Substitutions in a minibinder against glycerate dehydrogenase

The target was glycerate dehydrogenase from Pseudomonadota.

Target sequence: MRAVFVDCTRELQAVIERRRLVIPDNVDVKLGSPTAQELVELCANADAIFVEHTVIPPVVFDACPSVRAVVFMGTGAGTYIDMTDARRRGIRVATAPGYGDRAVAEHAFALMFAAARSIARMDREIRTGAWLPRGGLQLGGRKVAVIGLGGIGTAFAHLARSIGMNVCAWNRTPRAIDGFVEDIDEALANADVVSVHLALNAETAGLIDRRRLKLPAPGYILVNTARAEIVDQDAMLAFLGEGFIGHAGLDVFPQEPLPRENAYRKLDNVTLTAHAAYMTDDAYEELWRRTLAAFDELRLSATASPVPSNLS

Starting binder sequence: GEYTLVELMVNYEYLAEYLMENYDGFTEEDFEEFFDILEEYADEKGNGTVSEEKFEELFKEFI

Predicted starting complex, target first:
């Protein structure tokens, strides 16, 4: 079984080289972001496709009948692959979830500290010729609301506790973690920091609305490394402008790349990163490891129906 | 039976779609969270695996 990685990024290629990661003899790695026509050429003799960010339309499977498997290098494969069509063709689609949980938790933690100490603002001011010392918030002993307790939120809660913060954590399904509360409003109430770690769906879109954005302590820090649409964007912008939200650390936006005219570009009390929270050497190495493990399992198994008998 | 984490990854989308079809209101995003629970269990208590019985137990607690 031969695989083609059709859309390797420069960042992942650099990690493979820097960490001397193995590229198996039966795996071809291609740098770029191919079109559908280029995918047909790349996959002409492939048994499996590795894909990180490229849409694979059904016409590619029509033109490449040797393809029996896809390894999607992340989550949310359904936005890139027609899953119903893949199933109809007998094409197996594997995923590599969870590879970046620690990287994202650390990034949220970095945004929290950069916000607390105005690091990005003072760096920007010094580079433009100013010398404006700015006071900050010391975080030990402060309340942090951790909203969402998947792998990322749980890792963030552990980091926050390790520096002496008071963690109040909420999740739709209860979790066995110190500081868990059943009511999201209780988690938010008088928090000095709010960190968002929820998946986006119909129930979480706008979950942190205008009312909930007012529950934390005046001047609080809001961190979002999850999805922008979980938070009411108009309300957040208003409260940043008023100073009720003291500072926001944001890795995610309703439109990416962030438009030139976007209001966030004009605020001094935000710290902005370019949807990069997952981008570390360790996360990329883990992603590569999980991708190769999934490929090896697909080679060894013809068909699987893994549903537990008591749920079927 | 028992499932390795790699077997769960290979069958990720199939499992997600099965559960979405059979449990009203269950989303792909719910499965992402449930998968995190499975991984945590496998790593901490399951020696790299999740038994069929434990999978069912964790799922029933999740929903």
């Amino acid at each position: 079984m031969r695989a083609v990685f059709v859309d390797c990024t420069r960042e992942l290629q650099a990690v493979i080289e820097r960490r001397r990661l193995v590229i198996p003899d039966n795996v071809d790695v291609k740098l770029g972001s191919p079109t559908a026509q280029e995918l047909v050429e790349l996959c002409a003799n492939a048994d499996a496709i590795f894909v990180e960010h490229t849409v694979i339309p059904p016409v590619v499977f029509d033109a490449c009948p040797s393809v029996r498997a896809v390894v999607f290098m992340g989550t949310g494969a359904g936005t890139y692959i027609d899953m119903t069509d893949a199933r109809r063709r007998g094409i197996r689609v594997a995923t590599a979830p969870g590879y970046g949980d620690r990287a994202v938790a650390e990034h949220a933690f970095a945004l929290m500290f950069a916000a607390a100490r105005s690091i990005a603002r003072m760096d920007r001011e010094i580079r433009t010729g100013a010398w404006l010392p700015r006071g900050g918030l010391q975080l030990g002993g402060r309340k942090v609301a951790v909203i969402g307790l998947g792998g990322i939120g749980t890792a963030f809660a552990h980091l926050a506790r390790s520096i002496g913060m008071n963690v109040c954590a909420w999740n739709r399904t209860p979790r066995a973690i110190d500081g868990f509360v059943e009511d999201i409003d209780e988690a938010l109430a008088n928090a000095d920091v709010v960190s968002v770690h929820l998946a986006l769906n119909a129930e979480t879109a706008g979950l942190i609305d205008r009312r909930r954005l007012k529950l934390p302590a005046p001047g609080y820090i809001l961190v979002n490394t999850a999805r922008a649409e979980i938070v009411d964007q108009d309300a957040m912008l208003a409260f940043l402008g008023e100073g009720f939200i003291g500072h926001a650390g944001l890795d995610v936006f309703p439109q990416e790349p962030l438009p030139r005219e976007n209001a966030y570009r004009k605020l001094d009390n935000v710290t902005l990163t370019a949807h990069a929270a997952y981008m570390t050497d360790d996360a990329y190495e883990e992603l590569w490891r999980r991708t190769l493990a999934a490929f090896d399992e697909l080679r060894l198994s013809a068909t699987a129906s893994p549903v537990p008998s008591n749920l079927s | 039976g028992e499932y390795t984490l790699v077997e769960l990854m290979v069958n990720y989308e199939y499992l997600a779609e099965y559960l979405m079809e059979n449990y009203d209101g269950f989303t792909e995003e719910d499965f992402e969270e449930f998968f995190d629970i499975l991984e945590e269990y496998a790593d901490e208590k399951g020696n790299g695996t999740v038994s069929e019985e434990k999978f069912e137990e964790l799922f029933k607690e999740f929903i």

All structures and binding effects described here were computed, not measured.

Trial 1, F35W in the binder's second helix, was predicted to bind worse than the starting design. Both rings lay against target Pro97, so the larger indole found no new partner, while contacts along the helix, including binder Glu40's salt bridge to target Arg175, disappeared. The extra bulk may have shifted the helix. Phe35 stayed.

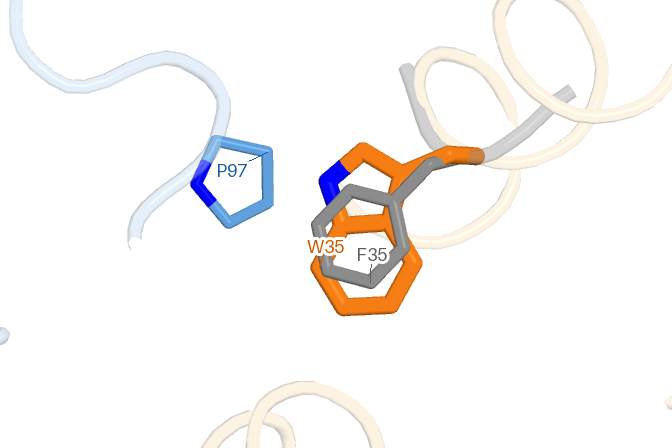
F35W beside target Pro97, with the old side chain gray, the new one orange and target residues blue. Only one of the repeated predictions is pictured each time, with dashes for its possible hydrogen bonds; the text counts only contacts that most of the models share.

Trial 2, V6A in the first helix, was predicted to bind better and became the working design. Alanine kept valine's contacts with target Ala293 and Glu297, and binder Met9 now reached target Ala96 and Ala294. A smaller side chain probably let the binder settle closer to this target helix.

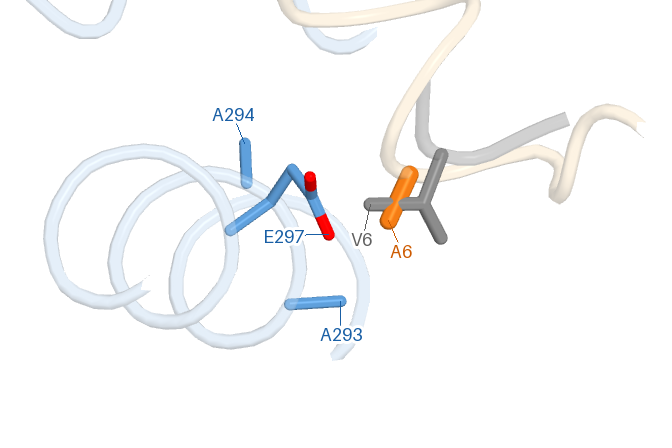
V6A with target Ala293, Ala294 and Glu297.

In trial 3, E13Y/L15I/N47G was predicted to bind better and was carried forward. Binder Glu13 had touched target Met83 and Thr95; tyrosine kept both, added target Val93 and Ala77, and hydrogen-bonded to the latter's backbone. Binder Ile15 gave up most of leucine's contact with target Pro306 and Val307, and loop position 47 remained off the interface. An aromatic ring on a largely nonpolar patch was the likeliest explanation, though it was not tested alone.

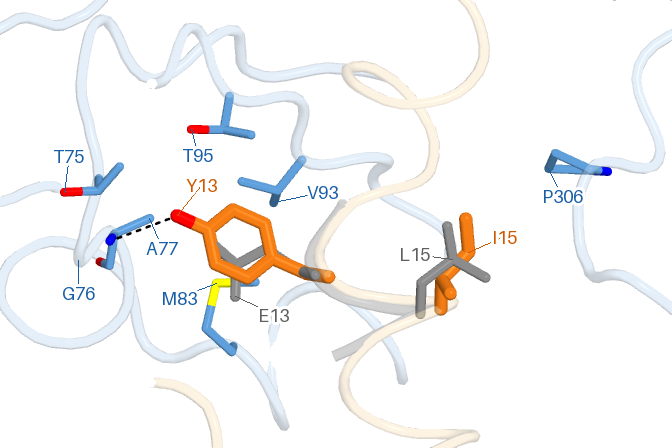
Y13 and I15 from E13Y/L15I, with target Ala77, Met83, Val93, Thr95 and Pro306.

Trial 4, N11Q/E17D, left predicted binding about the same and was not kept. Binder Gln11 retained asparagine's contact with target Pro306 and added a hydrogen bond to the backbone of target Ser305. Binder Asp17, though shorter than glutamate, preserved the salt bridge to target Arg87.

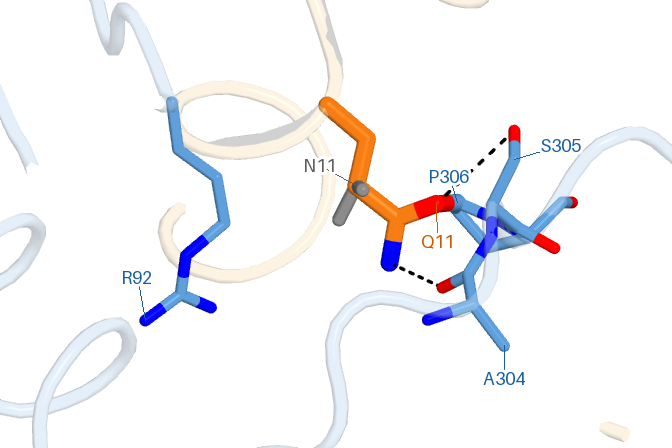
N11Q with target Ala304, Ser305 and Pro306.

Trial 5, Y23P/E32L/E56S, was predicted to bind far worse and was discarded. In the third helix, Ser56 still hydrogen-bonded to target Asn310 but lost glutamate's packing against it and target Leu311. Binder Pro23 lost tyrosine's glancing contact with that leucine, while binder Leu32 leaned more firmly on target Thr75. Lost packing or a loop strained by proline could have been responsible.

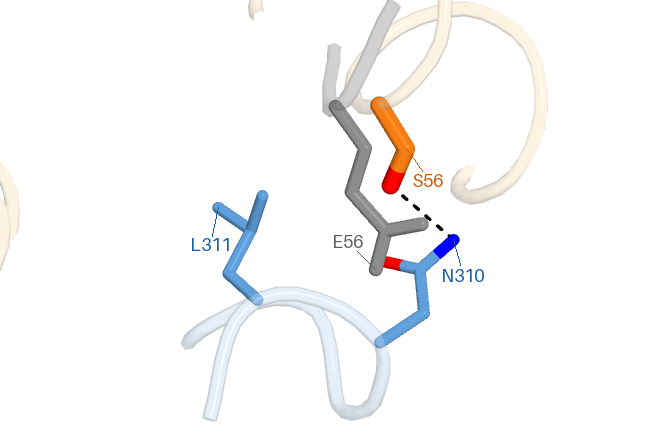
E56S with target Asn310 and Leu311.

With E56I in trial 6, the binder was predicted to bind about as well, and Glu56 stayed. Isoleucine gave up the hydrogen bond to target Asn310 but rested against target Pro308, Asn310 and Leu311. Nonpolar contact could apparently stand in for that bond.

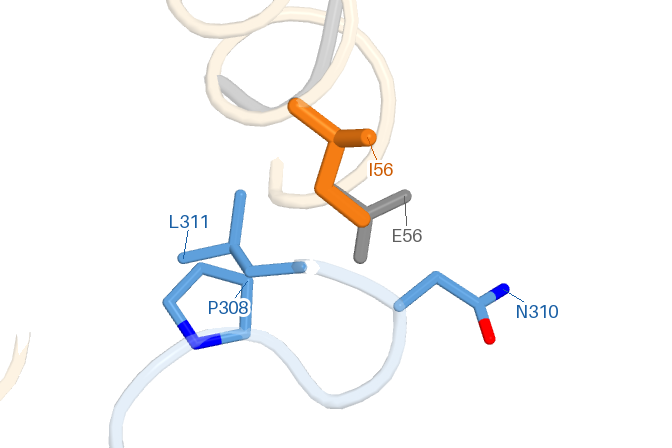
E56I with target Pro308, Asn310 and Leu311.

Trial 7, E7S/E52D, was predicted to bind better and became the working design. Binder Glu7 had sat close to target Glu297, and serine kept the contact without the like charge. Binder Asp52 stayed against target Pro308 but lost glutamate's hydrogen bonds to target Ser309, while binder Tyr3 gained one to the backbone of target Pro306. Relief of repulsion seemed the likelier cause, although neither substitution was isolated.

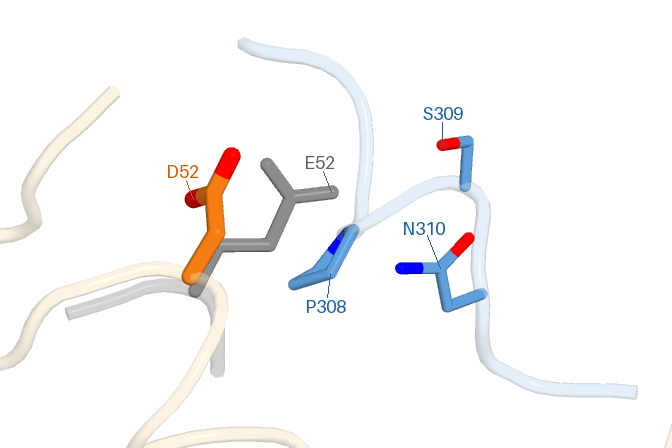
E52D with target Pro308, Ser309 and Asn310.

In trial 8, S7H/E33N/F35W was predicted to bind worse and was dropped. Binder His7 only grazed target Glu297, and binder Asn33 lost glutamate's hydrogen bond to target Asn171 and salt bridge to target Arg175. The tryptophan again met only target Pro97. Since F35W had already been unfavorable alone, the lost polar contacts could not take all the blame.

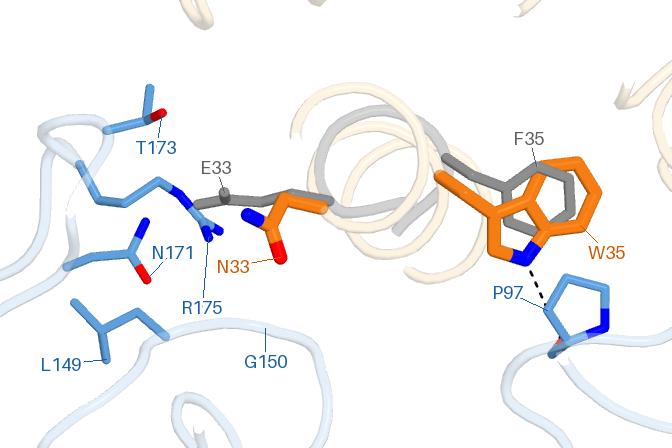
E33N/F35W with target Pro97, Asn171 and Arg175.

Trial 9, S7D/Y14L, was predicted to bind worse, so the working design stood. Aspartate put a negative charge back beside target Glu297. Binder Tyr14 had spread across target Ala304, Ser305 and Pro306, whereas leucine reached only the proline. Renewed repulsion and reduced coverage of this loop may both have contributed.

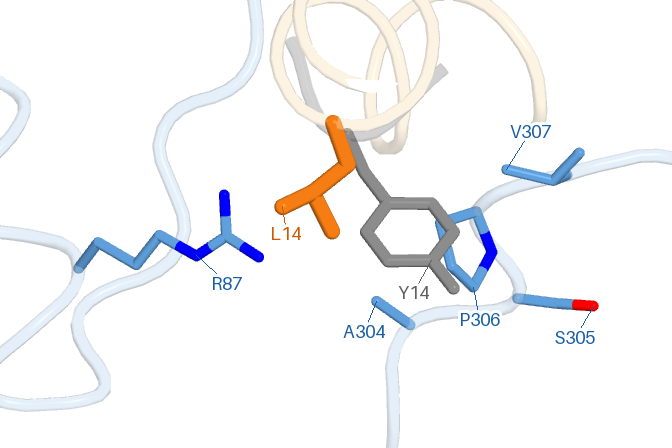
Y14L with target Ala304, Ser305, Pro306 and Val307.

A6R/N11F/L19W, in trial 10, was predicted to bind far worse and was set aside. Binder Arg6 added a salt bridge to target Glu297, and binder Trp19 firmed up a faint contact with target Leu311. Binder Phe11, however, left the interface, forfeiting asparagine's hydrogen bonds to target Ser305. That loss, or crowding where alanine had been favored over valine, probably outweighed the gains.

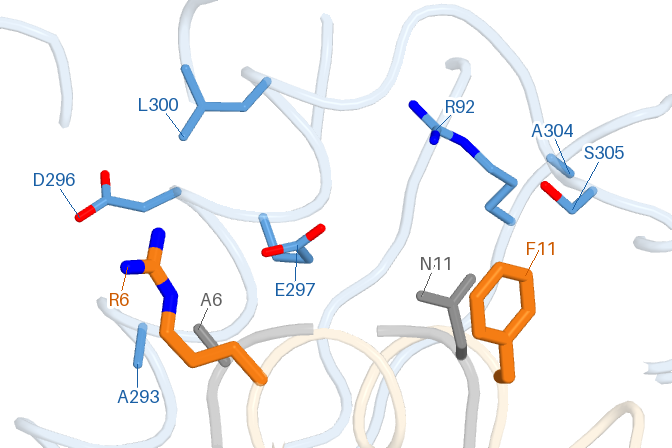
A6R/N11F with target Ala293, Glu297, Ala304 and Ser305.

Trial 11, L5A/E33A/E39W, was predicted to bind worse and was not kept. Binder Ala5 lost leucine's light contact with target Arg289 and Arg290. Binder Ala33 traded polar bonds to target Asn171 and Arg175 for contact with target Gly150, and binder Trp39 lay against target Arg290 without glutamate's salt bridge. Packing seemed a poor replacement for charge pairing here.

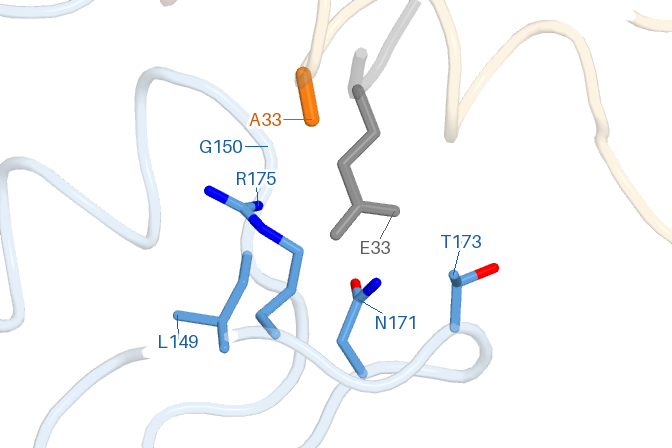
E33A with target Gly150, Asn171 and Arg175.

In trial 12, Y18H/D36L made no clear difference to predicted binding and was not adopted. Histidine met target Val307 as tyrosine had. Leucine removed binder Asp36's charge from beside target Asp101 and touched target Gly150 and Gly151, but lost a hydrogen bond to the latter's backbone. These effects may have cancelled.

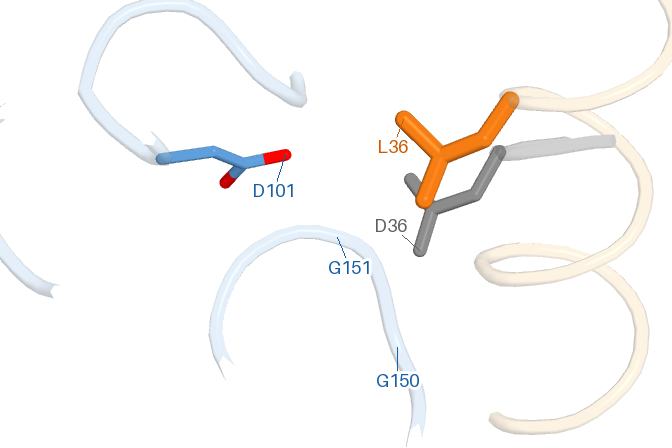
D36L with target Asp101, Gly150 and Gly151.

Trial 13, A6R/Y13E/L19A, was predicted to bind far worse and was discarded. The binder could not be placed reliably, so there were no new contacts to interpret. Plausibly, bulk facing target Ala293 and Glu297 combined badly with removing the ring from the patch around target Met83. Binder Leu19 had only brushed target Leu311.

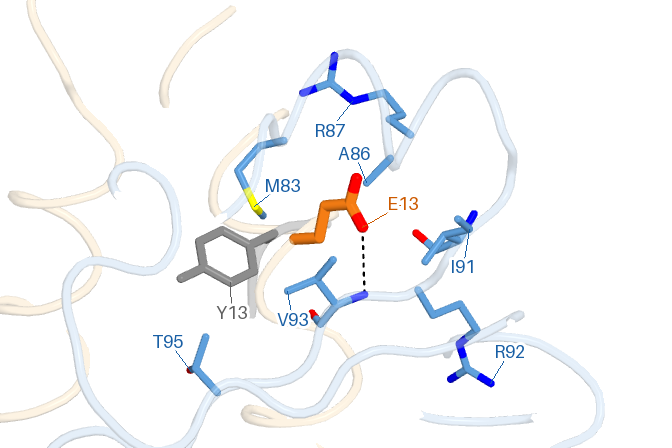
Y13E with target Met83, Val93 and Thr95.

Trial 14, D36A/E39D in the second helix, was predicted to bind better and became the working design. Alanine removed the like charge near target Asp101, leaving only a light touch on target Gly151 in place of a hydrogen bond. Binder Asp39 kept the salt bridge to target Arg290. Reduced repulsion may have helped, but leucine had removed the same charge without a net gain, so small size or the shorter acid may also have mattered.

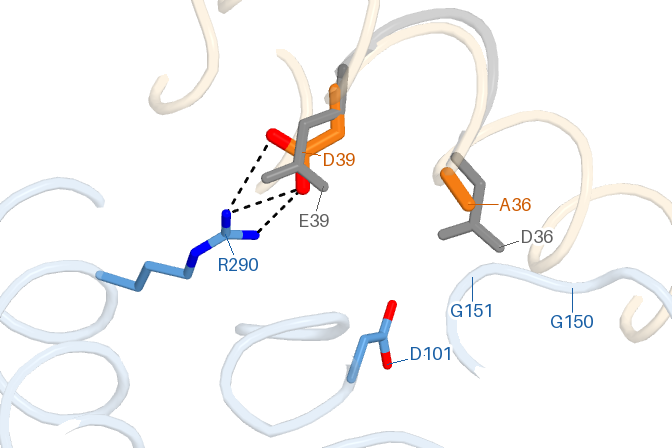
D36A/E39D with target Asp101, Gly151 and Arg290.

With E17K/E32I in trial 15, the binder was predicted to bind far worse, and neither substitution was kept. Lysine replaced the salt bridge to target Arg87 with a pairing of positive charges, and binder Ile32 lost glutamate's contact with target Thr75. The charge reversal was the obvious suspect, though the other variant with a nonpolar residue at position 32 had also fared badly.

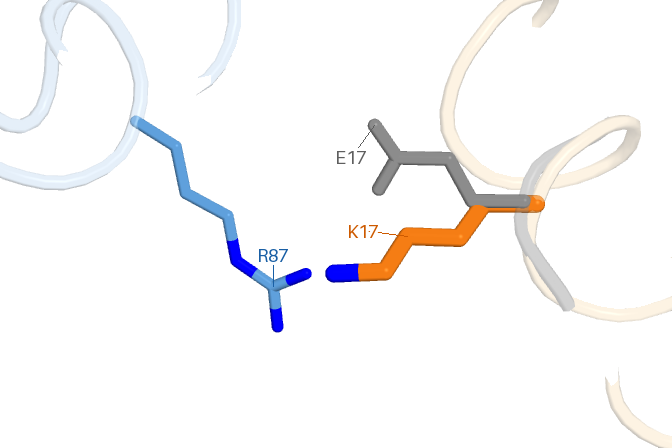
E17K with target Arg87.

Trial 16, E17Q/Y18E, was predicted to bind about as well as the working design, which stood. Glutamine lost the salt bridge and only skimmed target Arg87, while binder Glu18 kept contact with target Val307 but not Ser312. The bridge thus looked dispensable, suggesting that any harm from lysine had come more from repulsion.

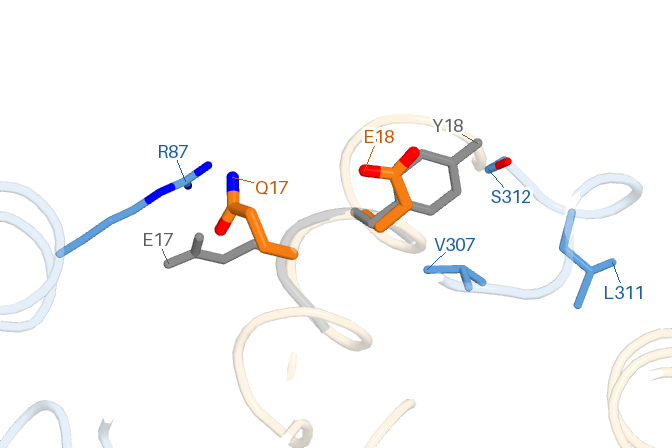
E17Q/Y18E with target Arg87, Val307 and Ser312.

In trial 17, L5Y/A36N was predicted to bind far worse and was dropped. Binder Tyr5 kept leucine's contact with target Arg290 and added a hydrogen bond to it, while binder Asn36 touched target Gly151 as lightly as alanine had. The contacts did not explain this result.

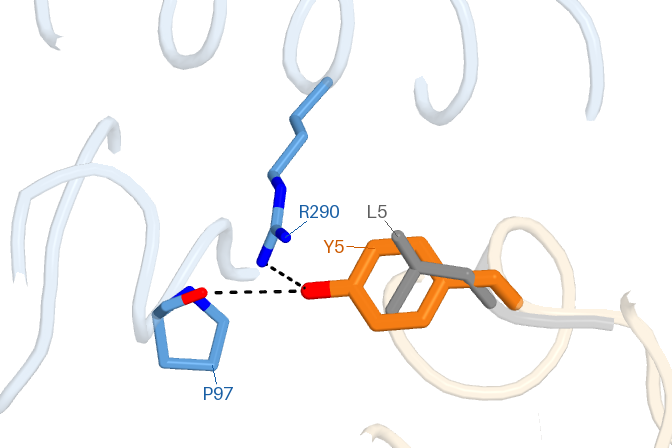
L5Y with target Pro97 and Arg290.

The best design overall came from trial 14. It carried V6A/E7S/E13Y/L15I/D36A/E39D/N47G/E52D and was predicted to bind far better than the start, with a confidently modelled interface.

Final binder sequence: GEYTLASLMVNYYYIAEYLMENYDGFTEEDFEEFFAILDEYADEKGGGTVSDEKFEELFKEFI

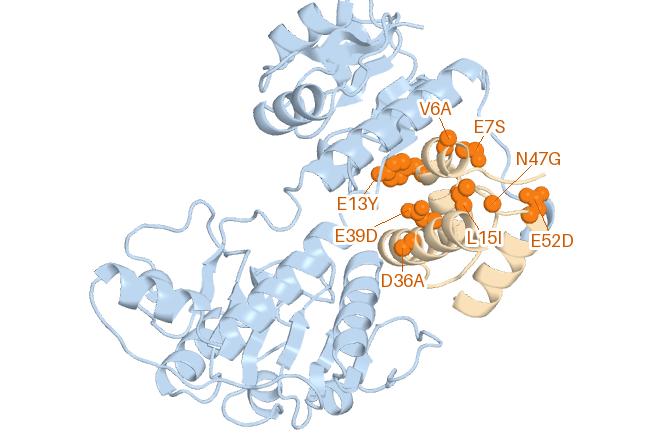
The final complex, with the target pale blue, the binder pale orange and side chains that differ from the start as orange spheres.

The predictions favored a binder anchored by its first helix. Met9, whose backbone hydrogen-bonded to that of target Thr95, and Val10 sat at the heart of the interface, though neither was varied. Around them, the favored residues were a small alanine at 6, a small neutral serine at 7, and tyrosine at 13 for the patch around target Met83. The target's C-terminal stretch appeared to suit a hydrogen-bonding amide at binder position 11, a broad ring at 14, and enough side chain at 56 to reach target Leu311. In the second helix, the predictions favored phenylalanine at 35, alanine at 36, and acids at 33 and 39 near target Arg175 and Arg290.

They argued against bulk at binder position 6, tryptophan at 35, nonpolar replacements at 11 and 32, an acid beside target Glu297, and a positive charge facing target Arg87. Most of these preferences were inferred from combined substitutions; only alanine over valine at 6 and phenylalanine over tryptophan at 35 rested on single changes.